Q: The target is a nitroreductase family protein from Candidatus Methanomassiliicoccus intestinalis, with this sequence: MEVSTAIANRRSVRKYKPEQISKADMSKILEAARLSPSARNDQARKLIVITDKKIKLEMVAACKNQSFVKECGAVLIAVHNPEKRWSAEDCVIMLDHITLQAEELGMGTCWIGAFEEDKVKEVAKIPADMRVALCMTIGYPDESPAARPRKDLDEIVCWEKYQ

The starting design, a 91-residue minibinder, reads: SSERARRLRRTLREIKSYAADPRRRLRRSKRKRAAVSDPSSWDAIIHNLNIANRRAEIERAKAHARAVRARLREVMAANGEDPSGVTDGDI

Structure prediction before any mutation:
């Protein structure tokens, strides 16, 4: 799949088939995460992959009772060391690489920004000195959402100065 | 199942609702392009890119709707329903 096609087709998927994510597909998702760039190549990030049904149920409450969290193939948690200046941005890049790789595999994803960090850390045993950047659901889609509107290029691109 | 068919019909409505935006923006971008006399300027290049992108978005929405209609016909047939009422209507 062309990168441009993956960028154009990616959607927020909130309905998932019950099938487990295959080891082959998960391996490709994990490789996309591993290859993501980071500031100074610090790689001050960690990905927690939750496939267990009981733990996914605990994550529903941590993600403000969003029920698609229990229905997905896996919940991903991007964790970073906040002592590294750019570690939160590194997590966002890692997760975005995952969304594009997921498109190539016929998988769907949804970003989760609405979560209670302390509850996420409790569920996933994340140390007190680490931060949760974002969560994400991933799995085989049971919906095909319509595209969302995008602004024109001249609304988001400036030349030489802010305009 | 009837729930799957209902979800597919909802998706078709969402695609149709979406498609109005790139159509409106395509018309606007054509007007903006026509107002720029120098075809080598960045303004002209950006408006041409906007035009091309909106055309591509419209074609992708049409292709998506065709795929959803094909799937809906399959689900209706599996339910014992007559799929001939699912037409290639405008989006």
């Amino acid at each position: 799949m062309e990168v441009s096609t993956a960028i154009a087709n990616r959607r927020s998927v909130r309905k998932y088939k019950p099938e487990q994510i295959s080891k082959a597909d998960m391996s490709k998702i994990l490789e996309a995460a591993r290859l993501s760039p980071s500031a100074r190549n610090d790689q001050a990030r960690k990905l927690i992959v939750i496939t267990d049904k009981k733990i996914k149920l605990e994550m529903v409450a941590a993600c403000k009772n969003q029920s698609f969290v229990k229905e997905c193939g896996a919940v991903l948690i991007a964790v970073h060391n906040p002592e590294k200046r750019w570690s939160a941005e590194d997590c966002v890049i890692m997760l975005d690489h995952i969304t594009l790789q997921a498109e190539e595999l016929g998988m769907g994803t949804c970003w989760i920004g609405a979560f209670e960090e302390d509850k996420v850390k409790e569920v996933a045993k994340i140390p007190a000195d680490m931060r949760v950047a974002l969560c994400m659901t991933i799995g085989y889609p049971d919906e095909s959402p319509a595209a969302r509107p995008r602004k024109d290029l001249d609304e988001i691109v400036c030349w030489e100065k802010y305009q | 199942s009837s729930e799957r068919a209902r979800r597919l019909r909802r998706t078709l409505r969402e695609i149709k609702s979406y498609a109005a935006d790139p159509r409106r923006r395509l018309r606007r971008s054509k007007r903006k392009r026509a107002a720029v006399s120098d075809p080598s300027s960045w303004d002209a290049i950006i408006h041409n890119l906007n035009i091309a992108n909106r055309r591509a978005e419209i074609e992708r929405a049409k292709a998506h709707a065709r795929a959803v209609r094909a799937r809906l016909r399959e689900v209706m047939a599996a339910n014992g329903e007559d799929p001939s009422g699912v037409t290639d209507g405008d989006i």

How does it sit on the target?

A: It finds no reliable placement. Every structure and outcome here is computed, with no experimental measurement behind it.

Q: Is the mutant with arginine in place of Leu49 and aspartate in place of Asn50, in the binder's second helix, predicted to bind more poorly?

A: No, about equally. Neither design settles into a dependable pose, so there are no contacts to compare. The start remains the parent sequence, which each mutant must beat.

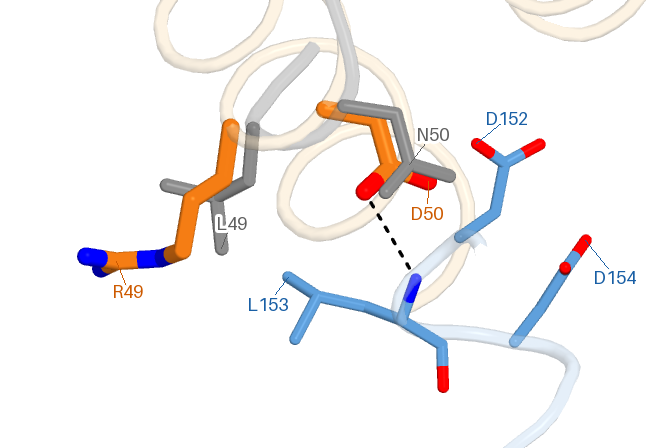
Arginine in place of Leu49 and aspartate in place of Asn50, with target Asp152, Leu153 and Asp154; old side chains are gray, new ones orange and target residues blue. In every panel, a dashed line is a polar contact in that particular model; the text goes by what most predictions agree on, which may be fewer bonds.

Q: Would asparagine in place of Thr11 and valine in place of Pro22, in the first helix, disrupt binding?

A: No, predicted binding improves, and both carry forward. A definite pose emerges, with Asn11 resting against target Ser144 and hydrogen bonding to its backbone, as an amide readily can. Val22 makes no lasting contact, though it could help by removing a helix-breaking proline. Their contributions cannot be separated.

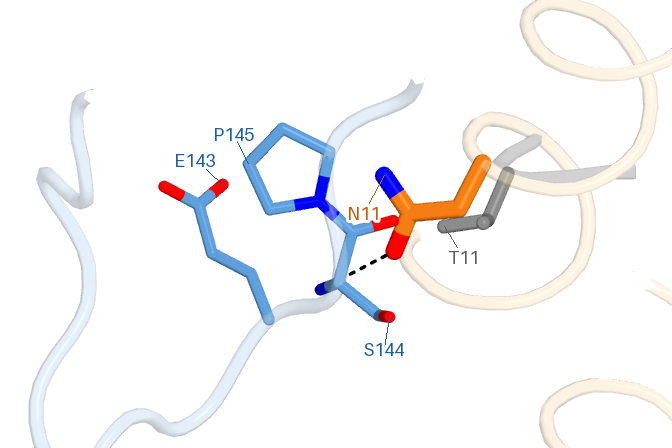
Asparagine in place of Thr11, with target Glu143, Ser144 and Pro145.

Q: With histidine in place of Asn50, would binding suffer?

A: No, it is expected to hold steady, and the parent sequence stays. Asn50 lies against target Asp152 and hydrogen bonds to Asp154 and the Leu153 backbone. Histidine instead packs against Leu153 and Asp154, while binder Ile46 loses its Asp154 contact. Those hydrogen bonds seem dispensable.

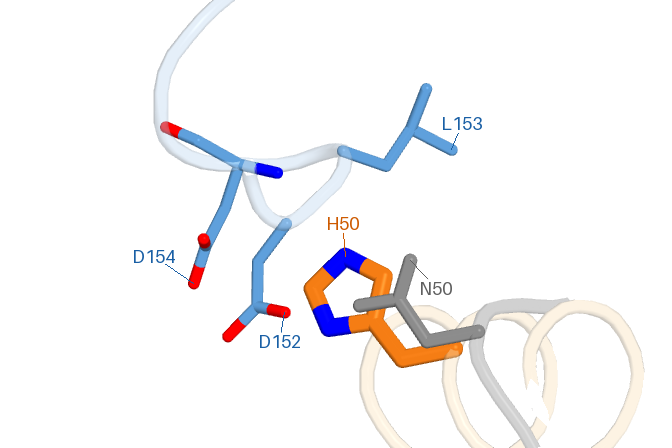
Histidine in place of Asn50, with target Asp152, Leu153 and Asp154.

Q: How does the mutant with histidine in place of Arg4 and glutamate in place of Arg7 compare?

A: Its predicted affinity falls short. Both first-helix arginines form salt bridges with target Asp142, and Arg7 also hydrogen bonds to that residue's backbone and leans on target Lys15. The mutant has no reliable pose, plausibly because it removes positive charge facing an acidic loop.

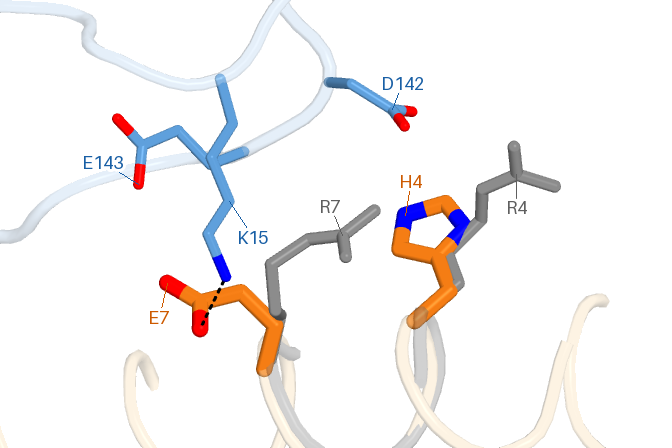
Histidine in place of Arg4 and glutamate in place of Arg7, with target Lys15, Asp142 and Glu143.

Q: Is alanine in place of Arg25 favourable?

A: It is predicted to be neutral, so it is not kept. Arg25, in the first helix, only grazes target Arg150 and Glu155, and alanine only brushes Asp152. Little appears lost, and binder Lys32 gains a salt bridge with Asp152.

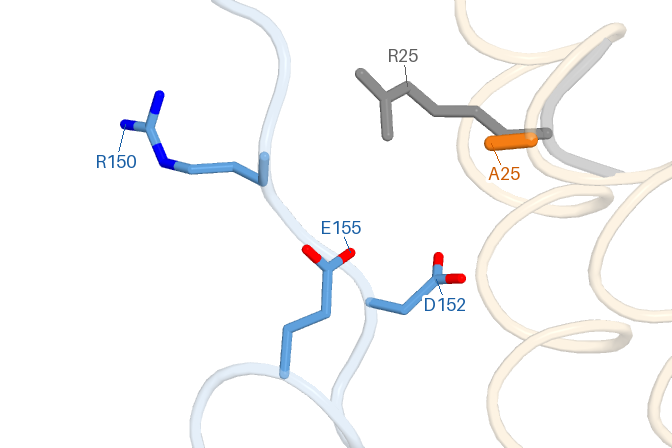
Alanine in place of Arg25, with target Arg150, Asp152 and Glu155.

Q: Is the mutant with leucine in place of His47 and threonine in place of Asn50 a poorer binder?

A: No, it is modelled as equivalent, and the parent sequence stands. His47 skims target Asp154, whereas leucine has no steady partner. Threonine gives up Asn50's hydrogen bonds and just brushes target Asp152 and Leu153. Binder Trp42 and Ile46 also lose their packing on target Trp159 and Asp154, respectively. The contacts do not explain why this costs so little.

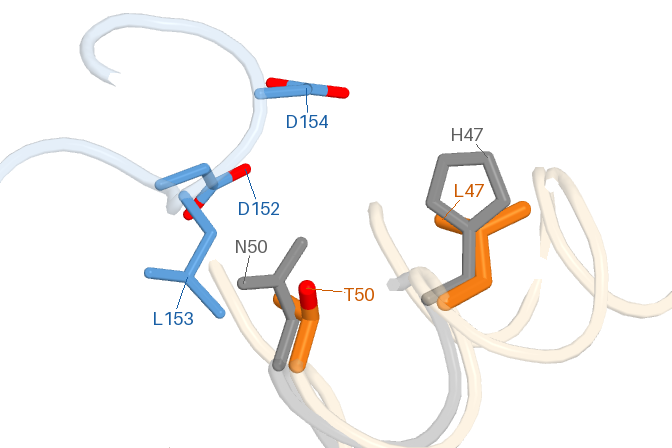
Leucine in place of His47 and threonine in place of Asn50, with target Asp152, Leu153 and Asp154.

Q: Would leucine in place of Ile15 disrupt binding?

A: Yes, predicted binding weakens, and the pose becomes uncertain. Ile15, in the first helix, sits against target Ala146. Leucine is similarly hydrophobic but branches farther from the backbone, so shape probably matters here.

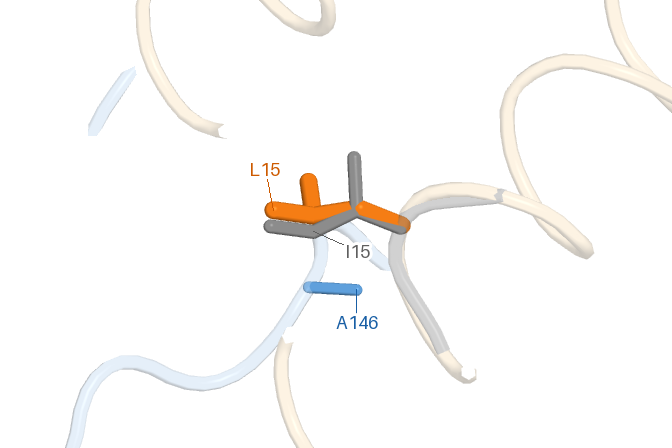
Leucine in place of Ile15, laid onto the parent sequence's pose, with target Ala146.

Q: With tryptophan in place of Asp21, would binding suffer?

A: No, it is predicted to improve, and this becomes the parent sequence. Aspartate hardly reaches target Pro149, while tryptophan packs against both Pro149 and Arg150. A broad aromatic ring suits proline and arginine surfaces. Binder Arg25 also gains salt bridges with target Asp152 and Glu155, which may contribute.

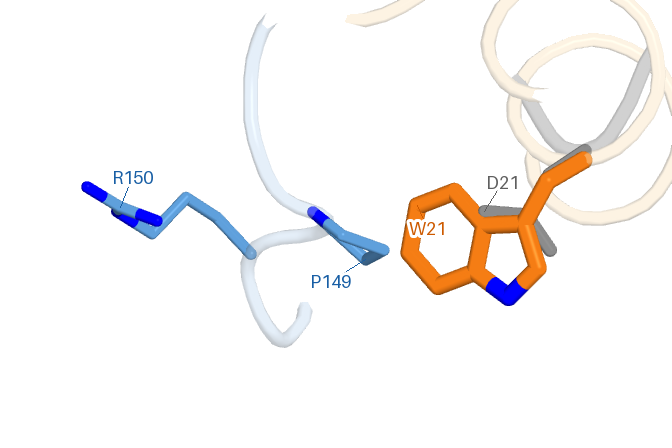
Tryptophan in place of Asp21, with target Pro149 and Arg150.

Q: How does threonine in place of Asn50 compare on its own?

A: It closely matches the parent sequence in predicted affinity and is not adopted. Threonine keeps the packing on target Asp152 but drops the hydrogen bonds to Leu153 and Asp154, while binder Ile46 gains contact with target Trp159. Position 50 again looks tolerant.

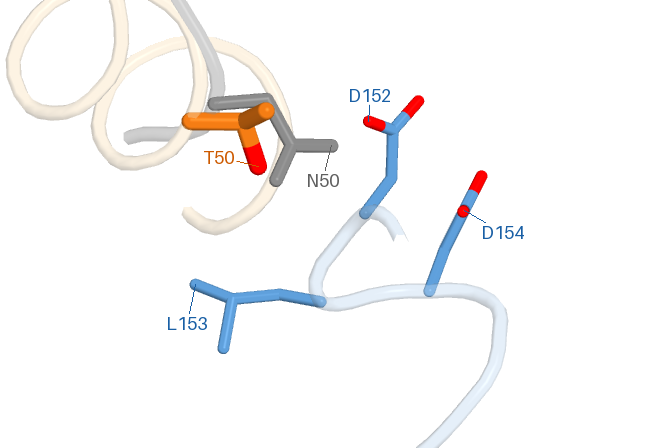
Threonine in place of Asn50, with target Asp152, Leu153 and Asp154.

Q: Is glutamate in place of Arg7 favourable by itself?

A: No, it is predicted to be strongly unfavourable, and no dependable pose remains. Although Arg7 lies against the like-charged target Lys15, its salt bridge and backbone hydrogen bond with Asp142 apparently outweigh that repulsion. Glutamate can reproduce neither.

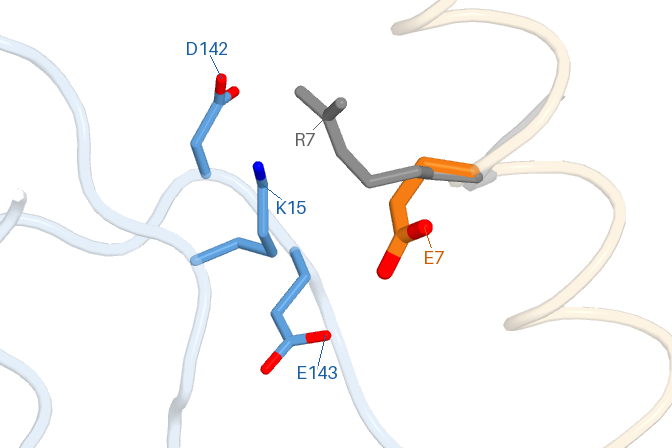
Glutamate in place of Arg7, laid onto the parent sequence's pose, with target Lys15, Asp142 and Glu143.

Q: Is the mutant with valine in place of Arg60 and glutamate in place of Val68 a poorer binder?

A: Yes, poorer in prediction, with no settled pose. In the second helix, Arg60 packs against target Ala8 and Val68 grazes target Ser144. Valine may be too short to reach, or glutamate may be unwelcome near the acidic loop. Either could be responsible.

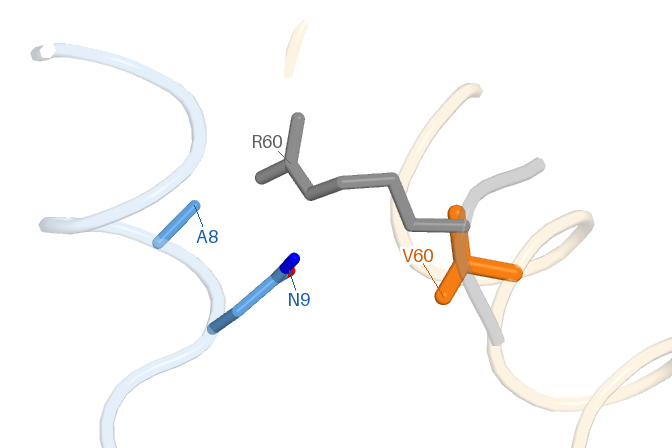
Valine in place of Arg60, with target Ala8 and Asn9.

Q: Would glutamate in place of Asn11 disrupt binding?

A: Yes, computed binding weakens and the placement becomes unreliable. Asn11 fits against target Ser144 and hydrogen bonds to its backbone. Glutamate is longer, lacks the amide donor and brings negative charge toward target Asp142 and Glu143, any of which could spoil the fit.

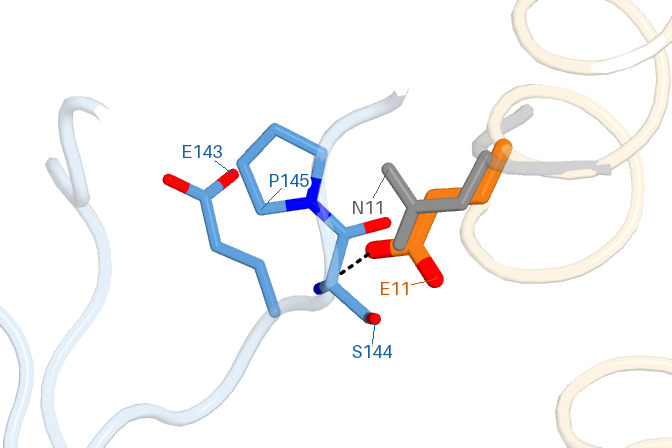
Glutamate in place of Asn11, with target Glu143, Ser144 and Pro145.

Q: With tyrosine in place of Trp42, would binding suffer?

A: No, it is predicted to improve greatly, and the mutation is kept. Both rings, in the second helix, pack against target Trp159, but tyrosine adds a hydrogen bond to it. That combination may explain the gain, even though binder Lys32 loses a salt bridge with target Asp154.

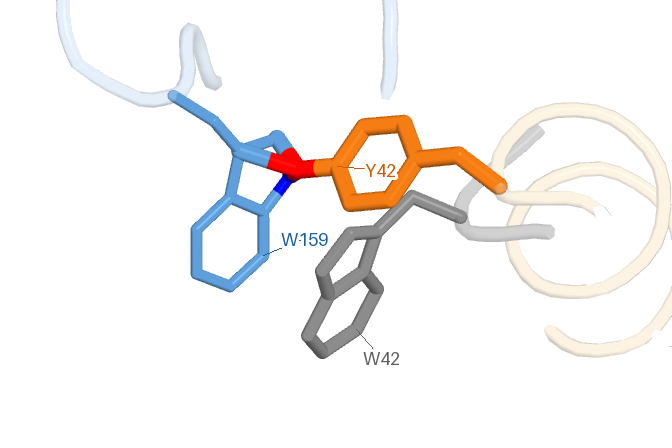
Tyrosine in place of Trp42, with target Trp159.

Q: How does the mutant with glutamate in place of Arg7 and glutamine in place of Glu14 compare?

A: It falls short in predicted affinity. This time Glu7 has a defined position, forming a salt bridge with target Lys15, but it crowds the like-charged Glu143 and loses arginine's hold on Asp142. Position 14 skims target Pro145 and Ala146 either way, so Glu7 is the likelier cause.

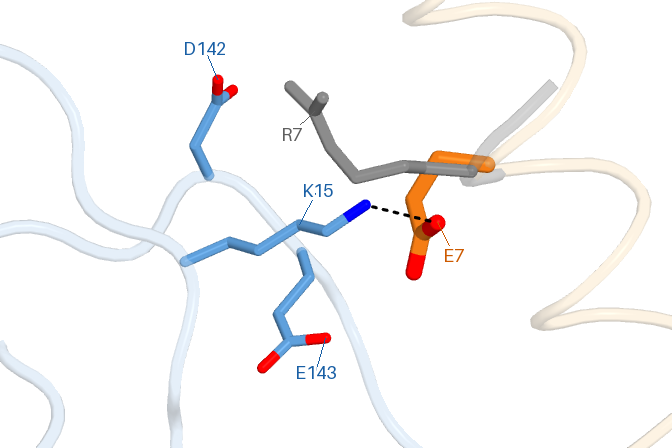
Glutamate in place of Arg7, with target Lys15, Asp142 and Glu143.

Q: Are threonine in place of Ile45 and lysine in place of Leu49 favourable?

A: Yes, the pair is predicted to be favourable and carries forward. Position 45 has no steady target contact before or after, and lysine packs against target Leu153 as leucine does. The contacts leave the gain unexplained. More polar side chains may suit this part of the second helix, but neither mutation can be credited alone.

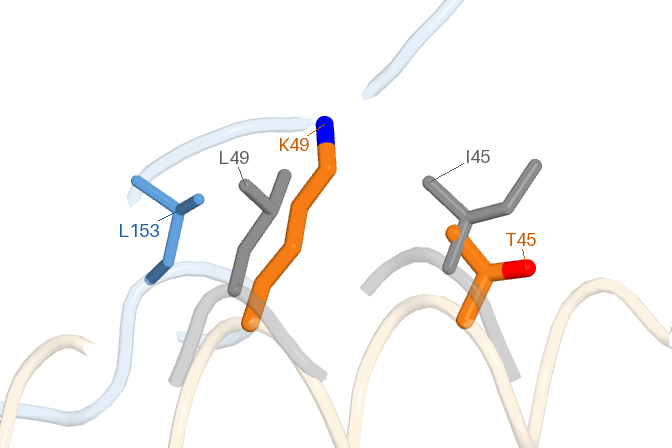
Threonine in place of Ile45 and lysine in place of Leu49, with target Leu153.

Q: Is the mutant with tyrosine in place of Asn11 and threonine in place of Arg60 a poorer binder?

A: Yes, far poorer in prediction. Tyrosine packs against target Glu143 and Ser144 but forfeits the backbone hydrogen bond. Threonine leaves target Ala8 and only brushes Asn9. Binder Arg7 also nears the like-charged target Lys15, while a similar clash between binder Arg71 and target Lys17 disappears. Both mutations remove a contact, so either may be at fault.

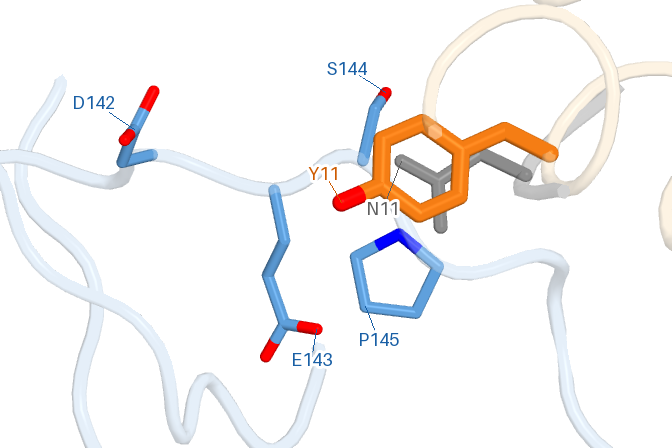
Tyrosine in place of Asn11, with target Asp142, Glu143, Ser144 and Pro145.

Q: Which design is best overall?

A: The one combining Asn11, Trp21, Val22, Tyr42, Thr45 and Lys49. It has a confidently modelled interface and far better predicted binding than the start. Its sequence is: SSERARRLRRNLREIKSYAAWVRRRLRRSKRKRAAVSDPSSYDATIHNKNIANRRAEIERAKAHARAVRARLREVMAANGEDPSGVTDGDI

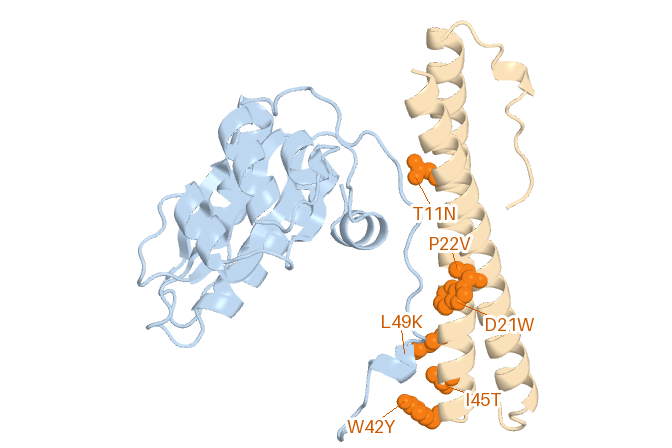
The whole final complex, with the target pale blue, the binder pale orange and side chains differing from the start as orange spheres.

Q: What does this target want from a binder?

A: The predictions favour a first helix that follows the target's loop from Asp142 to Pro149. It carries arginines at positions 4 and 7 for Asp142, a compact amide at 11 for the Ser144 backbone, isoleucine at 15 for Ala146, and aromatic rings at 18 for Ala147 and Arg148 and at 21 for Pro149.

Farther along, binder Arg25 and Arg54 pair with target Asp152, and Arg25 also with Glu155. In the second helix, Ile46 packs against target Asp154, Lys49 against Leu153 and Arg60 against Ala8, while His64 hydrogen bonds to Ser144. Tyrosine is favoured at 42, although its Trp159 contact is not among the final design's firm ones. Position 50 tolerates asparagine, histidine or threonine.

The predictions argue against glutamate at 7 or 11 and leucine at 15. Less certainly, since these appear only alongside other mutations, they also disfavour a bulky ring at 11 and a short side chain at 60.